# Mutating a nanobody against a Pseudodesulfovibrio Hpt protein

The starting design was a nanobody (VHH) modelled against a mostly helical face of the Hpt protein from Pseudodesulfovibrio. All structures and outcomes here were computed rather than measured, and real binding may differ.

Target sequence: MKRFQVMIDADLQPILPRYFEIRWEELRQMEEAAGKGDGEMLRTLGHRLKGTGSSYGFRRLTELGAAIEDAGQAVDIKGAAGLIAEVRQYLEHVDIIFGSQD

Starting design: EVQLVESGGGLVQAGGSLRLFCAASGFTLSDGLTAWLRQAPGKRREWVALIDAFGETEYAKSVKDRFTISRDNAKNTVSLQMNSLKPEDTAIYFCAKLMVSGVSSDLSWGQGTQVTVSS

The two are predicted to dock like this:
Amino acid sequence: MKRFQVMIDADLQPILPRYFEIRWEELRQMEEAAGKGDGEMLRTLGHRLKGTGSSYGFRRLTELGAAIEDAGQAVDIKGAAGLIAEVRQYLEHVDIIFGSQD
Amino acid sequence: EVQLVESGGGLVQAGGSLRLFCAASGFTLSDGLTAWLRQAPGKRREWVALIDAFGETEYAKSVKDRFTISRDNAKNTVSLQMNSLKPEDTAIYFCAKLMVSGVSSDLSWGQGTQVTVSS
Repeated sequence: MKRFQVMIDADLQPILPRYFEIRWEELRQMEEAAGKGDGEMLRTLGHRLKGTGSSYGFRRLTELGAAIEDAGQAVDIKGAAGLIAEVRQYLEHVDIIFGSQD
Repeated sequence: EVQLVESGGGLVQAGGSLRLFCAASGFTLSDGLTAWLRQAPGKRREWVALIDAFGETEYAKSVKDRFTISRDNAKNTVSLQMNSLKPEDTAIYFCAKLMVSGVSSDLSWGQGTQVTVSS
């Protein structure tokens, strides 16, 4: 299984558990929205994933968020479901490496 | 040339308020994460508040409900409103932008502004 490595400044280490806790909750919301066919919610959640991914330098989350946003706007529920599965796989396999605390 | 410049620090009595400002030149704050951190004498630097590109905010437990971070995209500035200040809030406050390079992200810093809270 492929691992995704991202290096983050060590001063941000205390907030990353909370960052990922929110991403796991949003993933559950995305799965629920896809099950209900709720394109507007998928667009909103995708937009948030894109923004928070880019803010922290998680390039793959940024790409997936943008694609989910587009699928939600187009009400492409099957396309969104596939992309959501990729978010789950990323969250399960990302490794965070922290830089020097100095 | 890229720069972050903090301002608004000073001396204030406990219970008082201050507003800090962070101005960026040479790069944009609205496209990513900006944070306020602080360092008290003899202590390690600690994060205080952050705001991301979407406008979502997080706060350290010690300042939650007393401090508010906000961003003015038109002025390319981030501010920190600090209320109900305590002597333990005394520190140099730094504005930092998370700079993304490939799969790596590091904070880029300003020079800091001193906040002193007296009893």

The binder's CDR3 ran along a target strand, forming backbone hydrogen bonds with M7 and D9. Binder L33, W47, L50 and L98 covered a patch formed by target L12, P14, I15, S55 and Y56. Around it, binder R45, E56 and E58 made salt bridges with target D11, R48 and R18, respectively. This was the first working design, meaning the best so far, on which each new design was built and against which it was judged.

1. S105W replaced a CDR3 serine that hydrogen-bonded to the backbone of target M7, D9 and Y56. Predicted affinity fell sharply. The complex could not be modelled with confidence, possibly because a residue held so close to the target's backbone had no room for an indole ring.

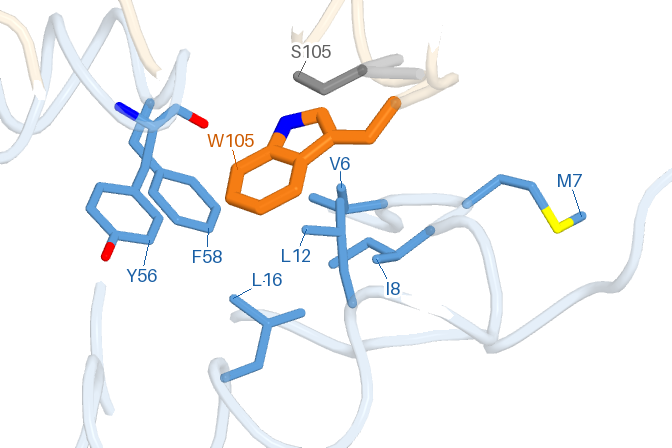
S105W is shown near target M7, I8 and Y56, with the old side chain gray, the new one orange and target residues blue. Dashes in these pictures mark polar contacts in a single prediction; the discussion ignores those that don't recur across predictions.

2. D31Y put an aromatic ring in CDR1, where the aspartate had only grazed target S54. The design ranked far worse and had no reliable placement on the target. So slight a contact did not explain the loss; the aspartate may have helped shape its own loop.

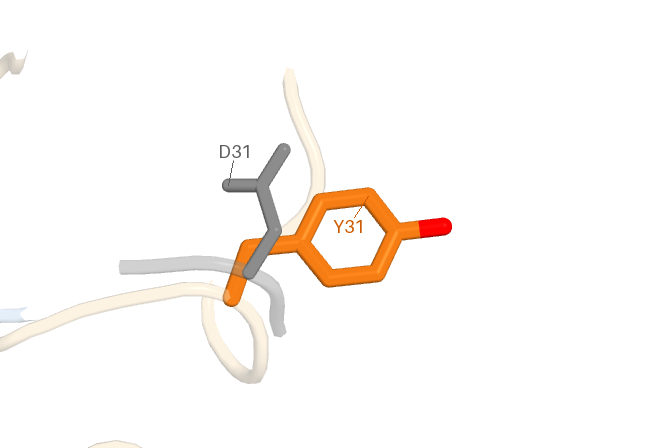
D31Y is shown with no target residue close enough to be drawn.

3. D31T and L107I changed the same CDR1 aspartate and a CDR3 leucine that lay against target D9 and hydrogen-bonded to it through the backbone. Predicted affinity decreased greatly, and the binding mode became uncertain. Both new side chains branch next to the backbone, which could have strained either loop, but their effects could not be separated.

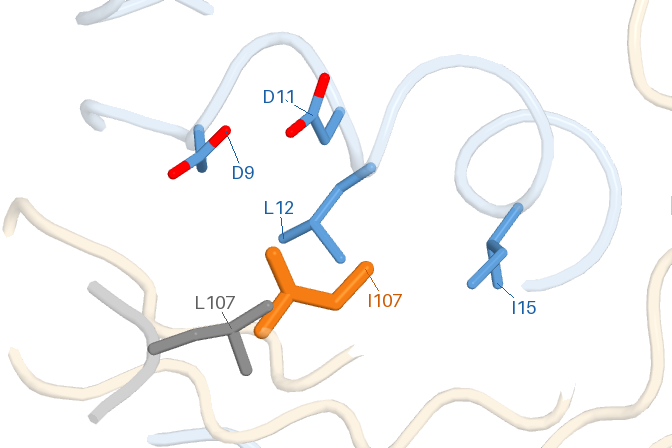
L107I is shown with target D9, D11, L12 and I15.

4. V100L and S105T enlarged two CDR3 residues: the valine resting on target G57 and the serine bonded to target M7, D9 and Y56. This pair was far inferior by the score, with no dependable structure. Crowding at binder position 105 would fit both this result and S105W, although the leucine might also have contributed.

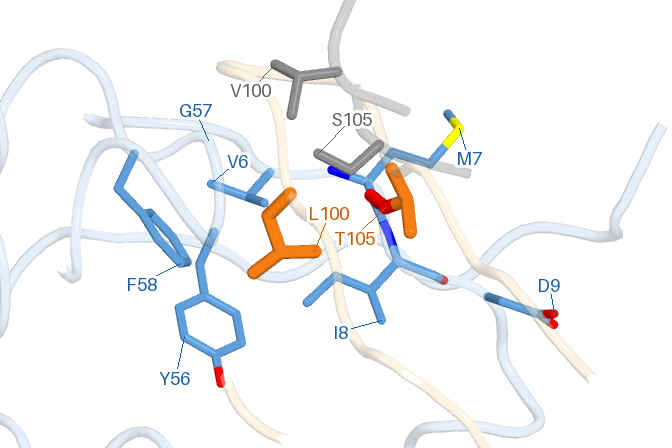
V100L and S105T are shown near target M7, D9, Y56 and G57.

5. L98V shortened a CDR3 side chain that nestled against target L12 and Y56. A large fall in predicted affinity followed, and no trustworthy contacts could be assigned. Valine is also hydrophobic, but it probably lacked the reach and shape to fill this space.

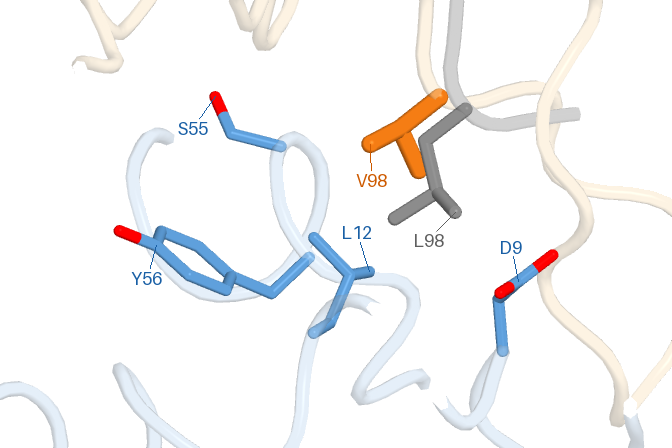
L98V is shown with target D9, L12, S55 and Y56.

6. F54Y and E56R altered CDR2, where the phenylalanine leaned on target H47 and R48 and the glutamate formed a salt bridge with that arginine. The design ranked much worse, and its position on the target was unresolved. Repulsion between binder R56 and target R48 was a plausible cause, though the tyrosine's added hydroxyl was not tested alone.

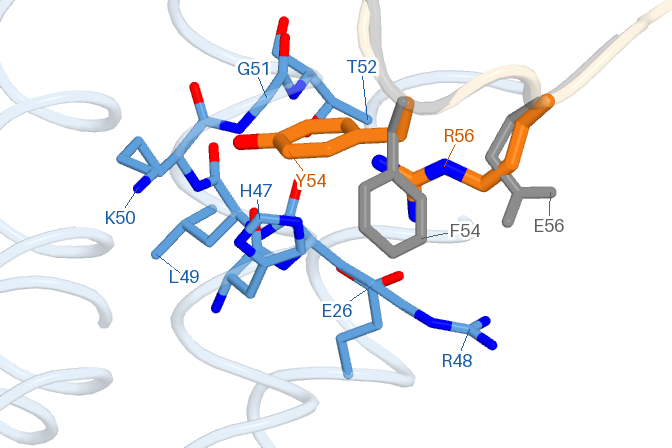
F54Y and E56R are laid onto the earlier design's pose, near target H47, R48 and G51.

7. V103M and L107R changed two CDR3 residues whose backbones bonded to target M7 and D9, respectively. Predicted affinity fell steeply, leaving no credible model of the complex. Arginine might seem suited to the acidic target D9 and D11, but either longer side chain could have disturbed the pairing with the target strand.

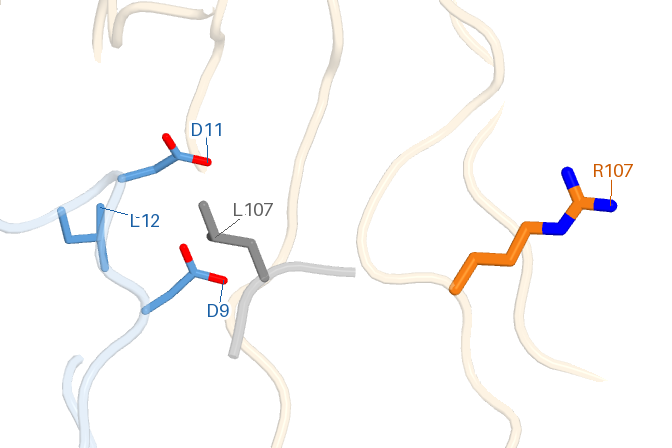
L107R is laid onto the earlier design's pose, beside target D9, D11 and L12.

8. D31F placed a nonpolar ring at the CDR1 position that had brushed target S54. By the score it was far inferior, and the binder could not be placed reliably. Its resemblance to D31Y suggested that losing the aspartate or adding bulk mattered more than tyrosine's hydroxyl, though the contacts offered no explanation.

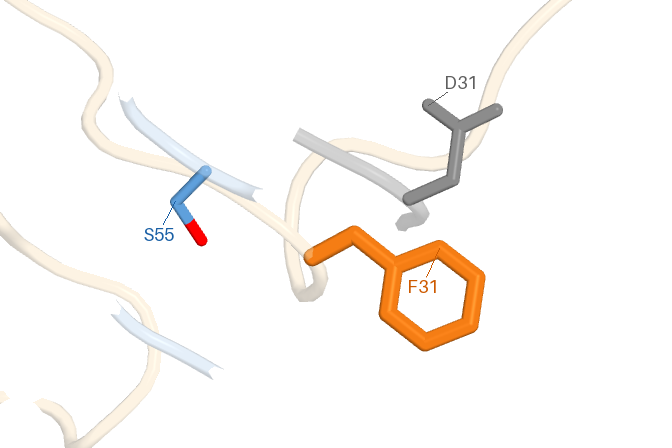
D31F is shown with target S55.

9. L98F substituted an aromatic ring for the CDR3 leucine touching target L12 and Y56. Predicted affinity decreased sharply, and no convincing arrangement emerged. With both a smaller and a larger hydrophobic residue disfavored, this site appeared to need leucine's particular shape.

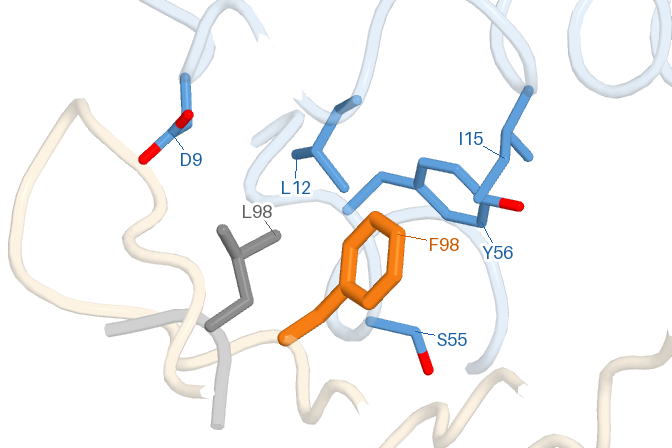
L98F is shown near target L12, I15, S55 and Y56.

10. L33F enlarged the CDR1 leucine that sat against target S55 and Y56. It ranked far below the working design, which was still the starting sequence. The interface was too uncertain to interpret, but a rigid ring may have crowded the patch shared with binder L98.

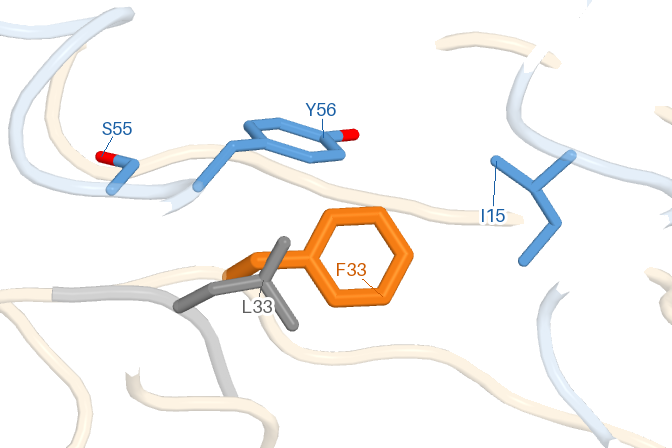
L33F is shown with target I15, S55 and Y56.

11. V103D introduced a negative charge in CDR3, where the valine had shared a backbone hydrogen bond with target M7. Predicted affinity rose, and this became the working design. The aspartate kept that bond, touched target V6 and R59, and formed a salt bridge with R59. The new charge pair probably outweighed the loss of the hydrogen bond from binder S105 to the backbone of target Y56.

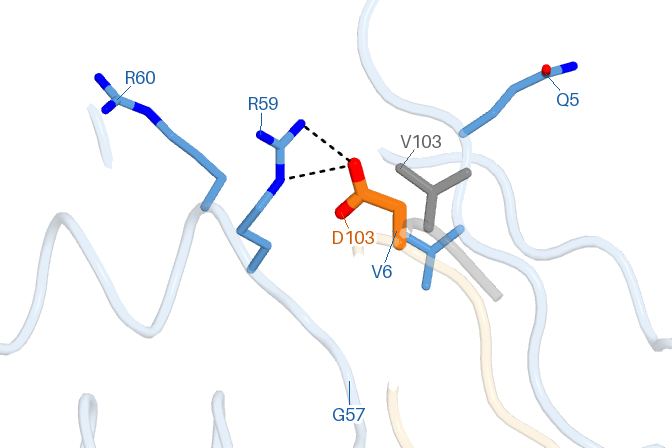
V103D is shown near target V6, G57 and R59.

12. V100Y, made with D103 in place, replaced the CDR3 valine lying on target G57. The design ranked worse and was set aside. The tyrosine touched both G57 and R59 of the target, and binder S104 settled against target M7, but binder D103 lost contact with target V6. The ring may have intruded on the aspartate's site, costing more than the added contacts returned.

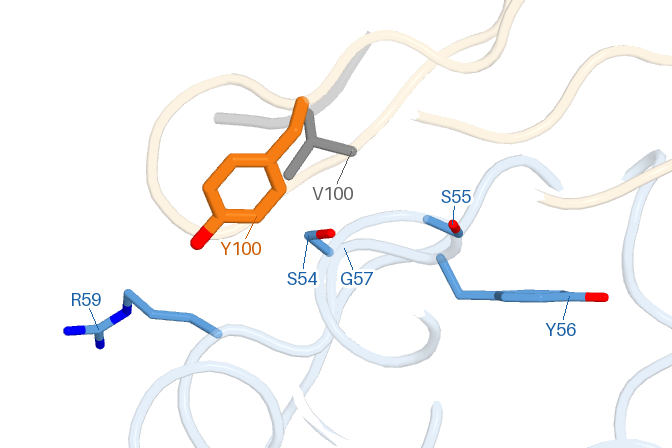
V100Y is shown near target Y56, G57 and R59.

13. D103H and S104I changed neighbors in CDR3: the aspartate engaging target V6, M7 and R59, and a serine that just reached target M7. There was a large decrease in predicted affinity, with no reliable bound structure. Histidine could not supply the negative charge for target R59, a likely cost, although the bulkier isoleucine could also have distorted the loop.

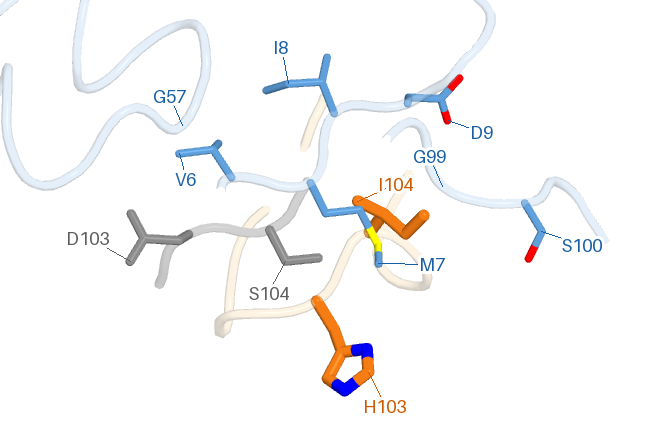
D103H and S104I are laid onto the earlier design's pose, near target V6, M7 and D9.

14. F54W widened the CDR2 ring that rested on target H47 and R48. Predicted affinity was essentially unchanged, so the working design kept phenylalanine. Tryptophan touched target H47 and G51, apparently trading one contact for another of similar worth.

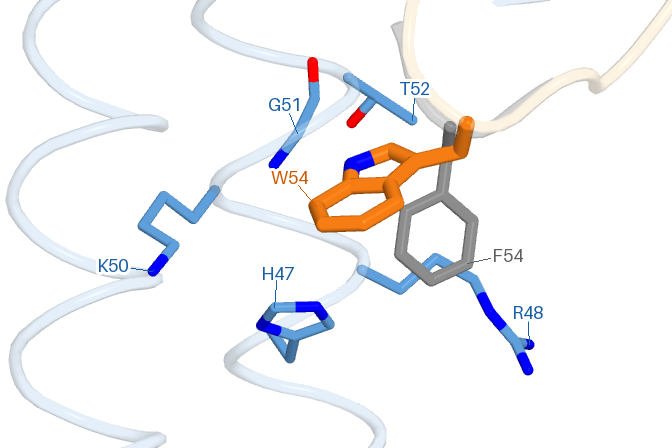
F54W is shown near target H47, R48 and G51.

15. E56D shortened the CDR2 glutamate paired with target R48, while D106R reversed a CDR3 charge that sat close to the like-charged target D9. The design was superior by the score, and both mutations joined V103D in the working design. Binder D56 kept the salt bridge, and binder R106 lay against target Q101. Relief of repulsion near target D9 was a reasonable explanation, but neither mutation was tested alone.

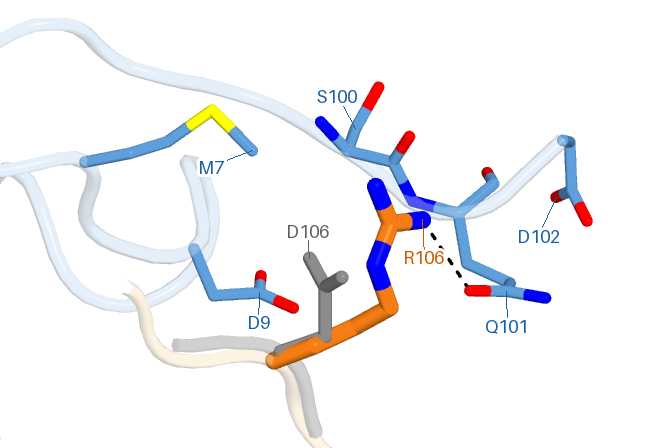
D106R is shown near target M7, D9 and Q101.

16. F54Q and E58D changed two CDR2 residues. In the working design, the phenylalanine now touched target H47, R48, G51 and T52, and the glutamate lay along target R18 in a salt bridge. The design ranked about level, and neither mutation was kept. Binder Q54 retained only target G51, while binder D58 scarcely reached target R18. Either the lost contacts were worth little or the mutations offset each other.

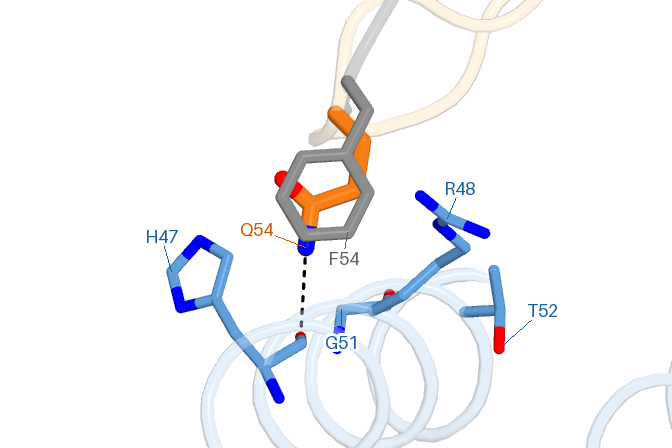
F54Q is shown with target H47, R48, G51 and T52.

17. F54L put an aliphatic side chain in place of the same CDR2 ring, which touched target H47, R48, G51 and T52. Predicted affinity increased greatly, and the mutation was kept. Leucine rested against target R48 and G51. A compact nonpolar group may have fitted the helix surface at this glycine better than a ring or a polar amide, though the contacts alone did not explain so large a gain.

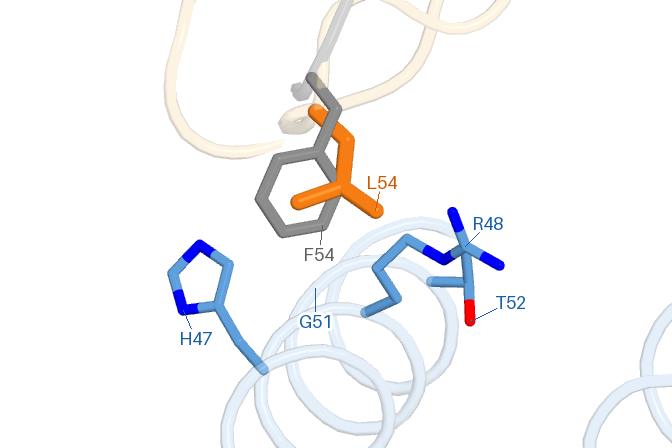
F54L is shown with target H47, R48, G51 and T52.

Design 17 was the best overall. It carried F54L, E56D, V103D and D106R, ranked far better than the starting design, and had a confidently predicted interface.

Final design: EVQLVESGGGLVQAGGSLRLFCAASGFTLSDGLTAWLRQAPGKRREWVALIDALGDTEYAKSVKDRFTISRDNAKNTVSLQMNSLKPEDTAIYFCAKLMVSGDSSRLSWGQGTQVTVSS

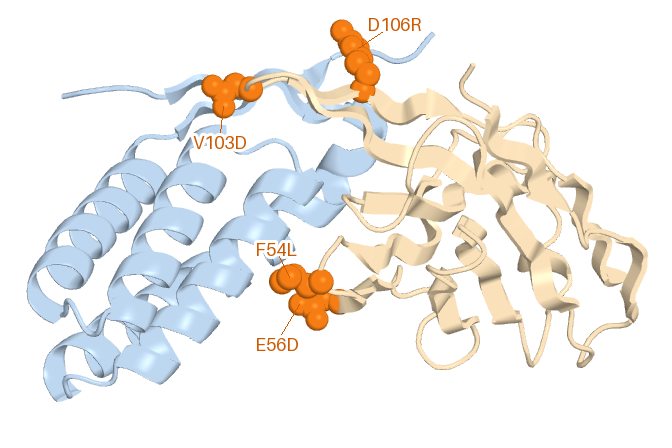
The whole final complex is shown with the target pale blue, the binder pale orange and the side chains that differ from the start as orange spheres.

The predictions favored a binder whose CDR3 backbone bonded to target M7 and D9 through positions 103, 105 and 107, with a small serine at 105. They also favored leucines at binder positions 33 and 98 against target Y56, an aspartate at 103 to pair with target R59, and a leucine at 54 over target R48 and G51. Arginine at binder position 106 and aspartate at 56 were supported only as a pair, and the latter's salt bridge to target R48 was absent from the final model.

The binder's framework carried part of the interface too, with L37, R45 and W109 surrounding target D11, while W47 joined CDR2's L50 on target I15. These positions were never varied, so their preferences remained unknown. Binder E58 kept its salt bridge with target R18.

The predictions argued against aromatic residues at binder positions 31, 33, 98, 100 and 105, and against shortening L98 to valine. Replacing binder L107, placing a positive charge at 56 and removing the acid at 103 were also disfavored, though only alongside other mutations. Overall, the models preferred modestly sized hydrophobic side chains bordered by complementary charges over added bulk.